User: An arginine on one of the target's helices lies beside a patch of leucines and alanines. What protein is this, and what binder faces it?

Advisor: The target is 2-amino-4-hydroxy-6-hydroxymethyldihydropteridine diphosphokinase from Agrococcus, and the binder is a 75-residue minibinder. All structures and binding effects here are computed by a model, not measured.

User: These are the starting sequences.

Target: MLREAEAVLSIGANLGDRAALVRRAIDLLDRAPGIRVTARSGLWESPAWKPDGADGAPDYVNAVAIVRTTLEPLALLHAVHAIEDALGRVRLERFGDRTMDVDVVAYDRVASDDPVLTLPHPRAHERQFVLQPWLELQPDAELPGHGGIAELAEYAHGDVWPYREARA

Binder: NEIDELIAILEKALKNTDDKNVVFIIMIAIIKAYLERAEEREEEGKDEEVDEDIIKLIELYNKAYEVYKELKKQQ

Structure prediction before any mutation:
């Protein structure tokens, strides 16, 4: 029998049709061999990081997906990178920054200091745009080495608010 | 179209090669070709074709990694 793991993935997009891109990335994860999406959060919005008050990067739309996977952590990382590379390609004339990020936040309770894939994600415990959508799905979840995500969300950095669909 | 022909040529070359170093190089070229085709199809609004290319890319990334691991073992 193939082993299955549970992974927590964070998805964000800040250029183009951000909500459509986030939903599309999660749909692609569900179609990928060895990955099955078991839960997905609503969409949230967060400010992009802006060095020294520079303007230019639009707000992110973010979501969390919970997946079951037969892929080892590095193989899962490669799947998320393929989605990032394909959906988030930067074009000089229209898009100056990255348009999509997909991060592996947690993989079961694995802890690893591997610089290629640090588990759990080294900054997830500080990020409202990870914690709030995750809390929506698994309010009792714990982040290995950091504790309960509900408590972490009380002190995490950044603003996050529910995404509102534009009316047609 | 030229990118479709390139992918076909590279995939055929992959089937005809046993040298793992050459296999890895060809797989990287195929990945780059699929990324380029996905970008062209995105610009043309061919969303389902883009998504089909992305699913293939996921498979290719993992297959290339498996070949990479075999090369490291033989070093």
């Amino acid at each position: 029998m193939l082993r299955e793991a549970e992974a927590v993935l964070s998805i964000g997009a800040n250029l183009g049709d951000r909500a459509a891109l986030v939903r599309r990335a999660i749909d692609l994860l569900d179609r990928a061999p060895g990955i099955r999406v078991t839960a997905r959060s609503g969409l949230w919005e967060s400010p992009a990081w802006k060095p020294d008050g520079a303007d230019g990067a639009p707000d992110y739309v973010n979501a969390v997906a919970i997946v079951r996977t037969t892929l080892e952590p590095l193989a899962l990382l490669h799947a998320v990178h393929a989605i990032e590379d394909a959906l988030g390609r930067v074009r000089l004339e229209r898009f100056g920054d990255r348009t999509m990020d997909v991060d592996v936040v947690a993989y079961d309770r694995v802890a690893s200091d591997d610089p290629v894939l640090t588990l759990p994600h080294p900054r997830a415990h500080e990020r409202q745009f990870v914690l709030q959508p995750w809390l929506e799905l698994q309010p009792d979840a714990e982040l290995p080495g950091h504790g309960g995500i509900a408590e972490l969300a009380e002190y995490a950095h950044g603003d996050v608010w529910p995404y509102r669909e534009a009316r047609a | 179209n030229e990118i479709d022909e390139l992918i076909a040529i590279l995939e055929k070359a992959l089937k005809n090669t046993d040298d793992k170093n050459v296999v890895f190089i060809i797989m990287i070229a195929i990945i780059k070709a699929y990324l380029e085709r996905a970008e062209e199809r995105e610009e043309e609004g061919k969303d389902e074709e883009v998504d089909e290319d992305i699913i293939k890319l996921i498979e290719l990334y993992n297959k290339a990694y498996e070949v990479y691991k075999e090369l490291k073992k033989q070093q």

How do they meet?

Advisor: The binder's third helix lays I54, I55 and I58 across a hydrophobic patch that includes target L28, A32 and I83. Nearby binder carboxylates pair with that arginine, R24, and with target R31, R89 and R91. Every swap is in the binder and is judged against the parent sequence, the best design so far.

User: What does L35→G + I55→W + Y65→K do?

Advisor: The modelled interface deteriorates sharply, and no reliable binding mode emerges. The original residues cover target D85/A86, L28/R31 and L74/H78, respectively. Disturbing three packing sites at once may be too much.

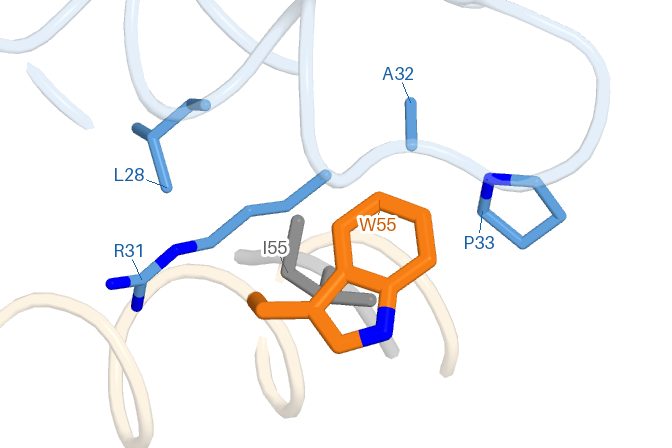
I55→W near target L28, R31, A32 and P33, with the old side chain gray, the new one orange and the target's residues blue. Dashes in these pictures mark polar contacts in a single prediction; a bond that most other predictions lack is treated as absent in the text.

User: And E39→R + I54→W + I55→W?

Advisor: This is predicted to be strongly deleterious, with no trustworthy pose. Arginine replaces a glutamate paired with target R89 and R91, inviting repulsion, while two tryptophans could crowd target L28. Their effects cannot be separated.

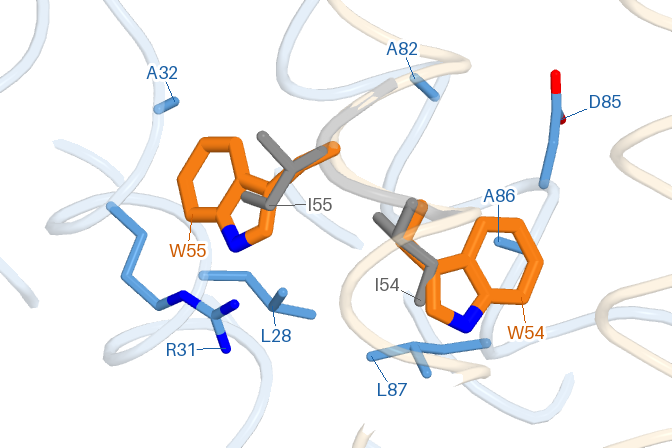
I54→W + I55→W laid onto the earlier design's pose, near target L28, R31, A86 and L87.

User: What about I54→F alone?

Advisor: The modelled interface deteriorates badly, and the binder cannot be placed confidently. Its I54 nestles among target L28, I83, A86 and L87, a space that probably suits an aliphatic chain better than a rigid ring.

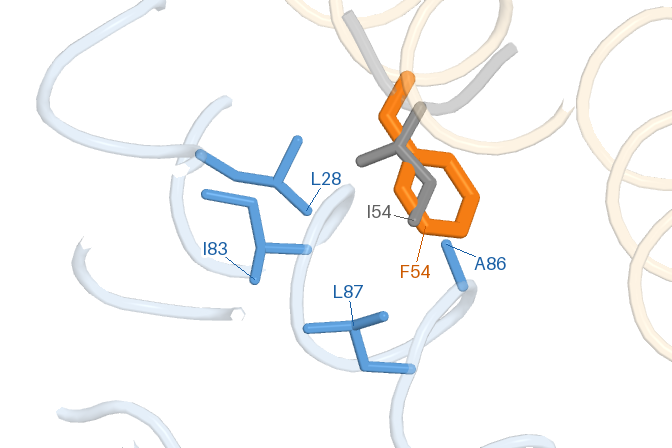
I54→F among target L28, I83, A86 and L87.

User: How does Y61→R fare?

Advisor: It is predicted to be deleterious. Tyrosine rests against target H78, H81 and A82 and hydrogen-bonds to D85, whereas arginine keeps only A82. Binder L35 and I54 also lose contacts, suggesting a looser fit.

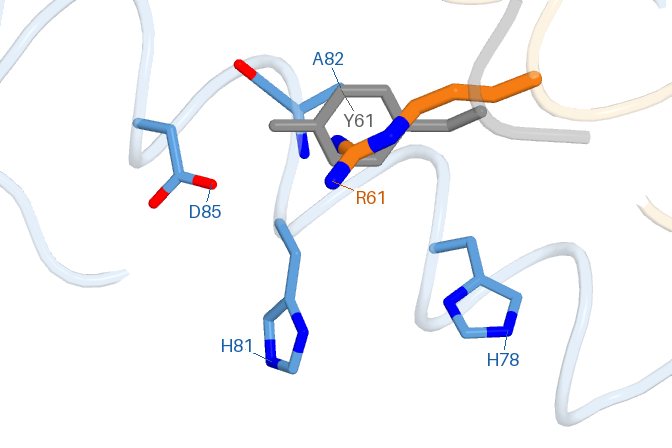
Y61→R beside target H78, H81, A82 and D85.

User: And L57→K + E59→N?

Advisor: The modelled interface deteriorates. Binder L57 grazes target A82 and A86, lysine only A82, and position 59 stays on target P33. Some packing shifts, with binder L35 losing its contacts. A charge beside the alanines may be unwelcome, but neither swap is isolated.

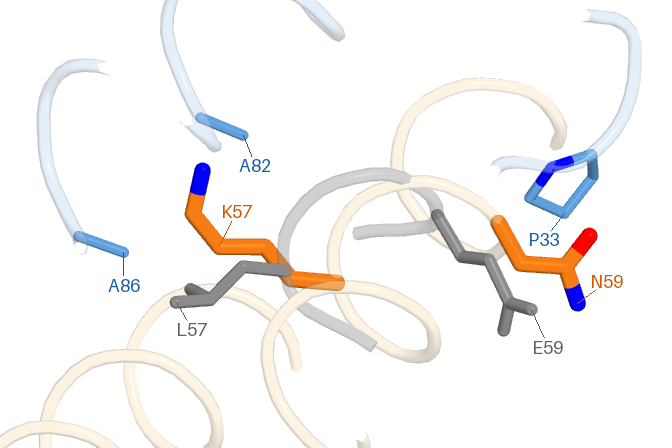
L57→K + E59→N with target P33, A82 and A86.

User: What happens with L57→M + Y65→F?

Advisor: The pair is predicted to be deleterious. Methionine still brushes target A82 and A86, and phenylalanine keeps target L74 and H78, so local contacts don't explain it. Binder L35, I54 and Y61 each lose some packing.

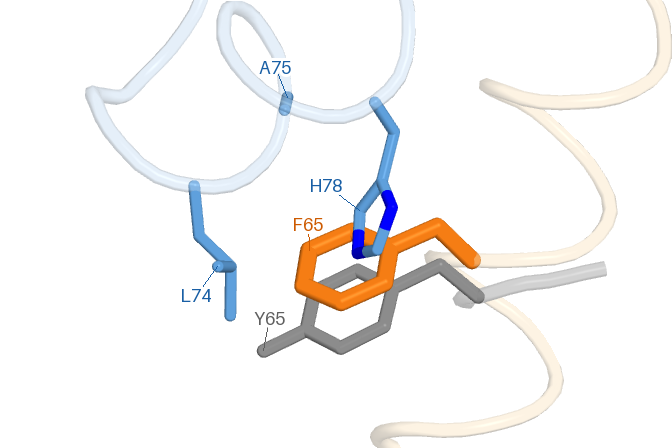
Y65→F near target L74, A75 and H78.

User: What does E52→F do?

Advisor: The modelled interface deteriorates severely, leaving no dependable pose. Binder E52 hardly reaches target R31, so its contacts say little about why. Losing negative charge near that arginine might matter.

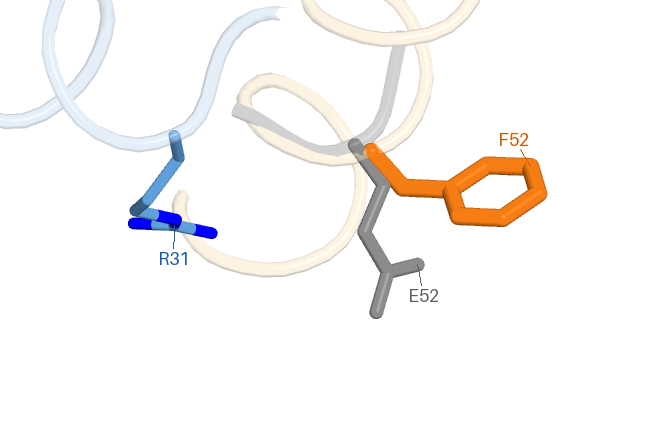
E52→F near target R31.

User: And I55→M + Y65→N?

Advisor: A strongly deleterious effect is predicted, with the binder's placement uncertain. A flexible chain replaces isoleucine against target L28 and R31, and a small amide replaces the ring against target L74 and H78. Either could undermine packing.

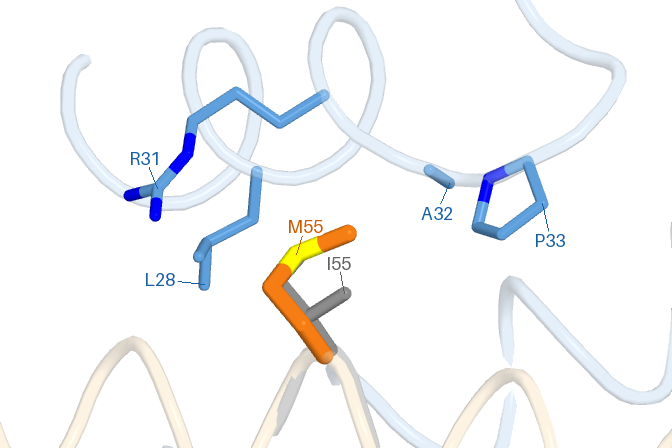
I55→M near target L28, R31, A32 and P33.

User: What about I55→L + Y61→M?

Advisor: The modelled interface improves, and this design becomes the parent sequence. Leucine keeps target L28 and R31 and adds A32, while methionine retains only H78 of tyrosine's partners. Binder D47 gains a salt bridge to target R24, though N62 and Y65 shed some packing. Leucine may fit better, but the credit belongs to the pair.

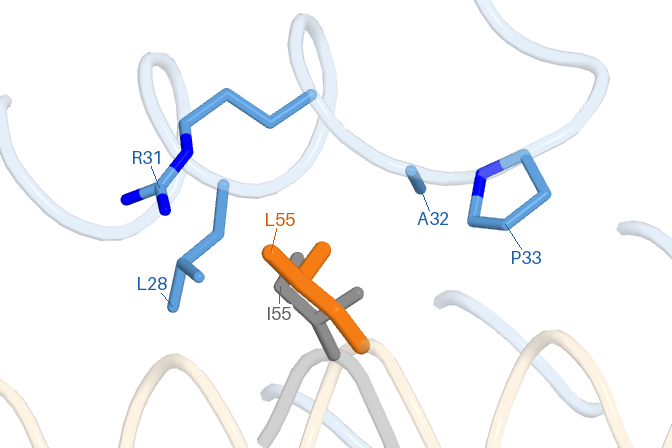
I55→L against target L28, R31, A32 and P33.

User: From there, what does M61→R do?

Advisor: It is predicted to be strongly deleterious. The side chain leaves target H78 for A82 and a salt bridge with D85. Meanwhile, binder N62 and Y65 lose hydrogen bonds to target P33 and E72, which may outweigh the new charge pair.

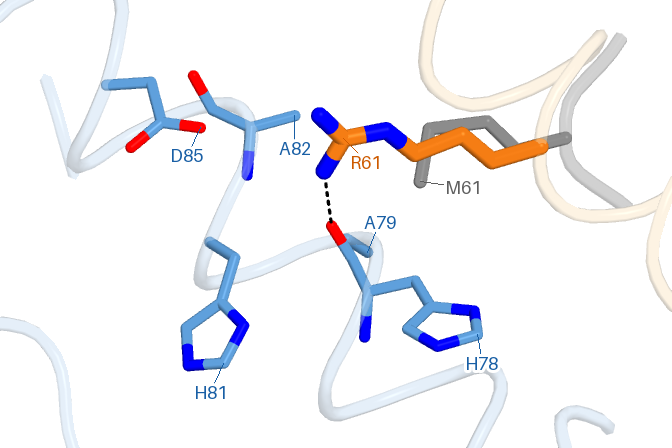
M61→R near target H78, A82 and D85.

User: And E52→M + I54→M?

Advisor: The modelled interface deteriorates greatly. Position 52 has no steady partner before or after. Methionine at 54 keeps target I83 and A86 and trades L87 for L28 and A82, while binder E43 loses its salt bridge to target R91. Reaching more residues need not mean fitting better.

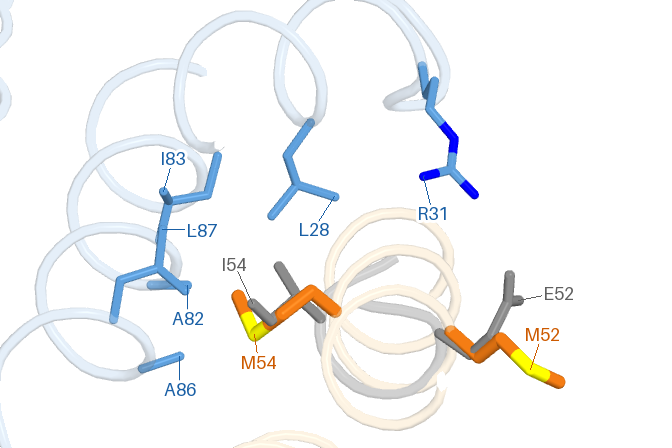
I54→M + E52→M near target L28, R31, I83 and A86.

User: How does D47→T fare?

Advisor: It is predicted to be beneficial and joins the parent sequence. Aspartate has a salt bridge and a backbone hydrogen bond with target R24, while threonine simply leans against it. The contacts don't explain the gain, though binder E42 and D51 may already supply enough charge there.

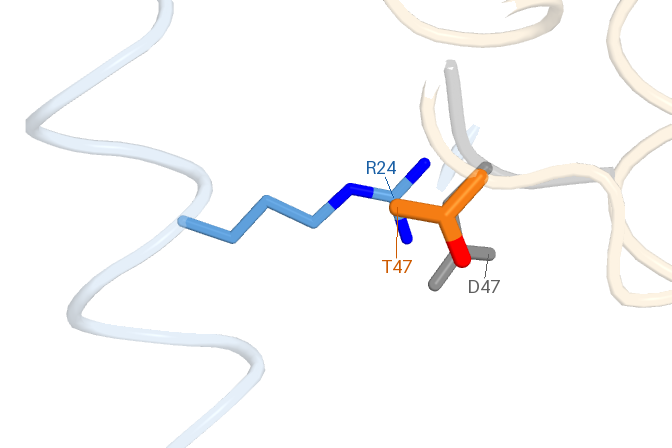
D47→T beside target R24.

User: What about E39→M + E59→D?

Advisor: The pair is predicted to be neutral and is not kept. Methionine gives up the salt bridge to target R89 but lies along R89 and V90, perhaps compensating. Aspartate preserves the contact with target P33.

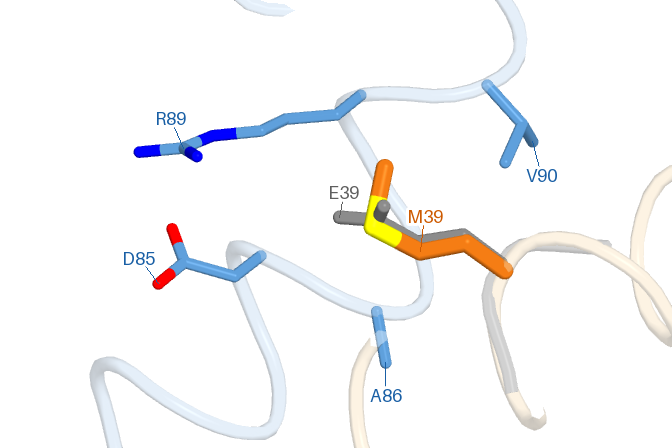
E39→M near target D85, A86, R89 and V90.

User: And L35→M + E42→R + N62→V?

Advisor: The modelled interface deteriorates sharply. Position 35 trades target A86 for A82. Arginine loses the salt bridge to target R24 and hydrogen-bonds to the A86 backbone instead. Valine touches target L71 but cannot keep asparagine's bond to the P33 backbone. Charge reversal near R24 is a plausible cause.

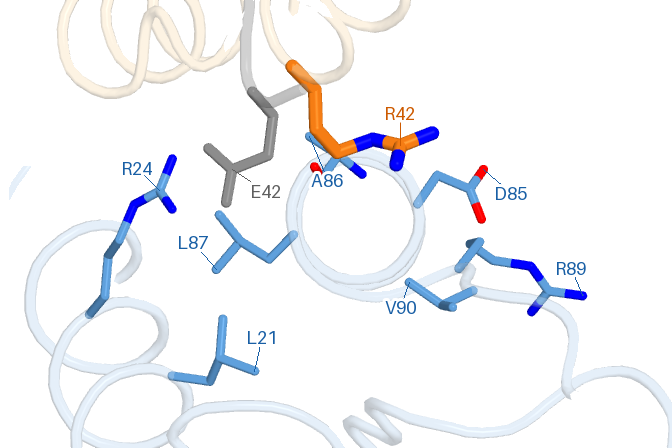
E42→R near target R24, A86 and R89.

User: What does D19→N + L35→M + V50→S do?

Advisor: Together they are predicted to be beneficial, and all three enter the parent sequence. Methionine covers target A82 and A86 instead of D85 and A86, arguably a better nonpolar match. Position 19 stays without a steady partner and position 50 still skims target R24, but no single swap can be credited.

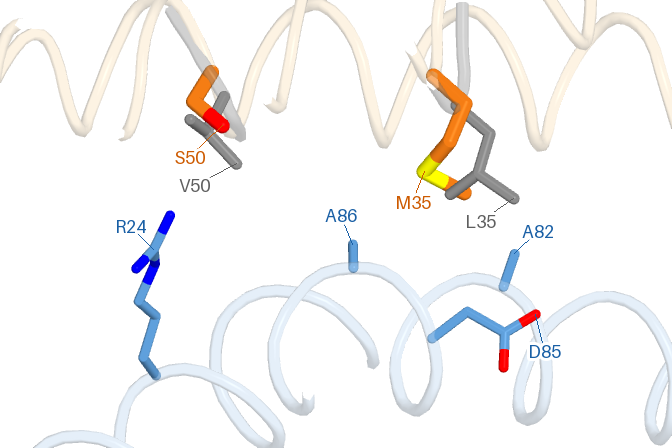
L35→M + V50→S with target R24, A82, D85 and A86.

User: And A38→S + E42→D + N62→V?

Advisor: The modelled interface deteriorates markedly. Serine adds a hydrogen bond to target R89, but the shorter aspartate loses target R24, and valine keeps L71 without the P33 bond. Salt bridges rearrange, with binder E39 losing target R89. Glutamate's reach may matter as well as its charge.

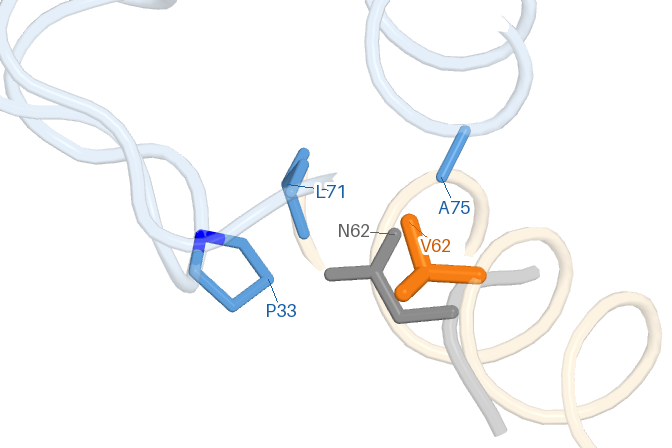
N62→V near target P33, L71 and A75.

User: What about M61→R + N62→V?

Advisor: This design is predicted to be neutral, so the parent sequence stays. Arginine keeps target H78 and A82, adding a hydrogen bond to H78 and a salt bridge to D85. Valine exchanges the target P33 bond for packing on A79. Arginine's effect apparently depends on its neighbours.

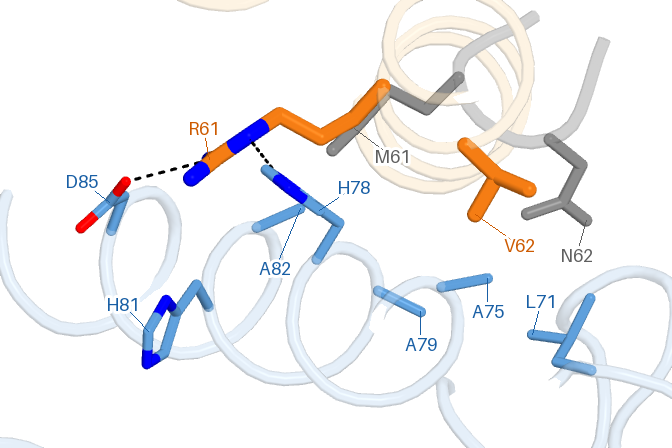
M61→R + N62→V near target L71, H78, A79 and D85.

User: And I31→T + E39→M + M61→R?

Advisor: The modelled interface deteriorates. Binder position 31 has no steady contact either way. Methionine loses the target R89 salt bridge and only grazes that area. Arginine bonds to the target H78 backbone but leaves A82, and binder Y65 slips off target L74. These losses may add up.

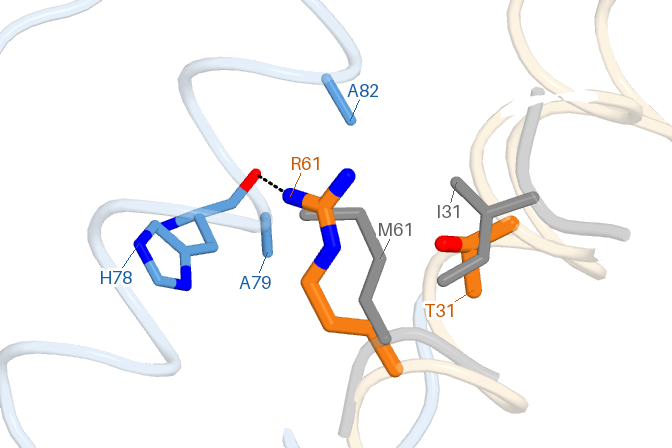
M61→R + I31→T with target H78, A79 and A82.

User: Which design is best overall, and what does this target want?

Advisor: The best carries D19→N + L35→M + D47→T + V50→S + I55→L + Y61→M. Its modelled interface is confident and greatly improved over the start.

Final binder: NEIDELIAILEKALKNTDNKNVVFIIMIAIIKAYMERAEEREEEGKTEESDEDILKLIELMNKAYEVYKELKKQQ

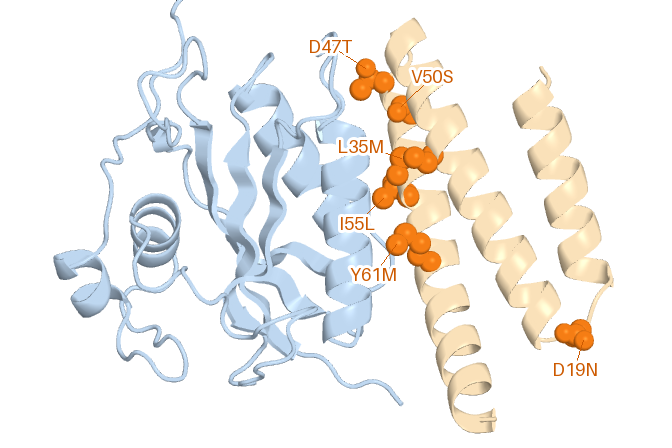
The final complex, with the target pale blue, the binder pale orange and side chains that differ from the start as orange spheres.

The predictions favor an aliphatic core: binder I54, L55 and I58 over target L28, A32, A79, I83 and A86, flanked by M35 and M61 near target A82 and H78.

Around it, they favor binder E42 and D51 paired with target R24, E48 with R31, and E39 with R89, although the last seems negotiable. Position 47 does better with threonine than aspartate. At the far end, binder N62 bonds to the target P33 backbone, while Y65 packs on target L74 and A75 and, with binder K69, engages target E72.

They disfavor aromatic rings at binder positions 52 and 54. Designs with tryptophan at 55, or without E42 or Y65, also fare worse, though those swaps always come with others. Arginine at 61 is at best neutral, even when it forms a salt bridge.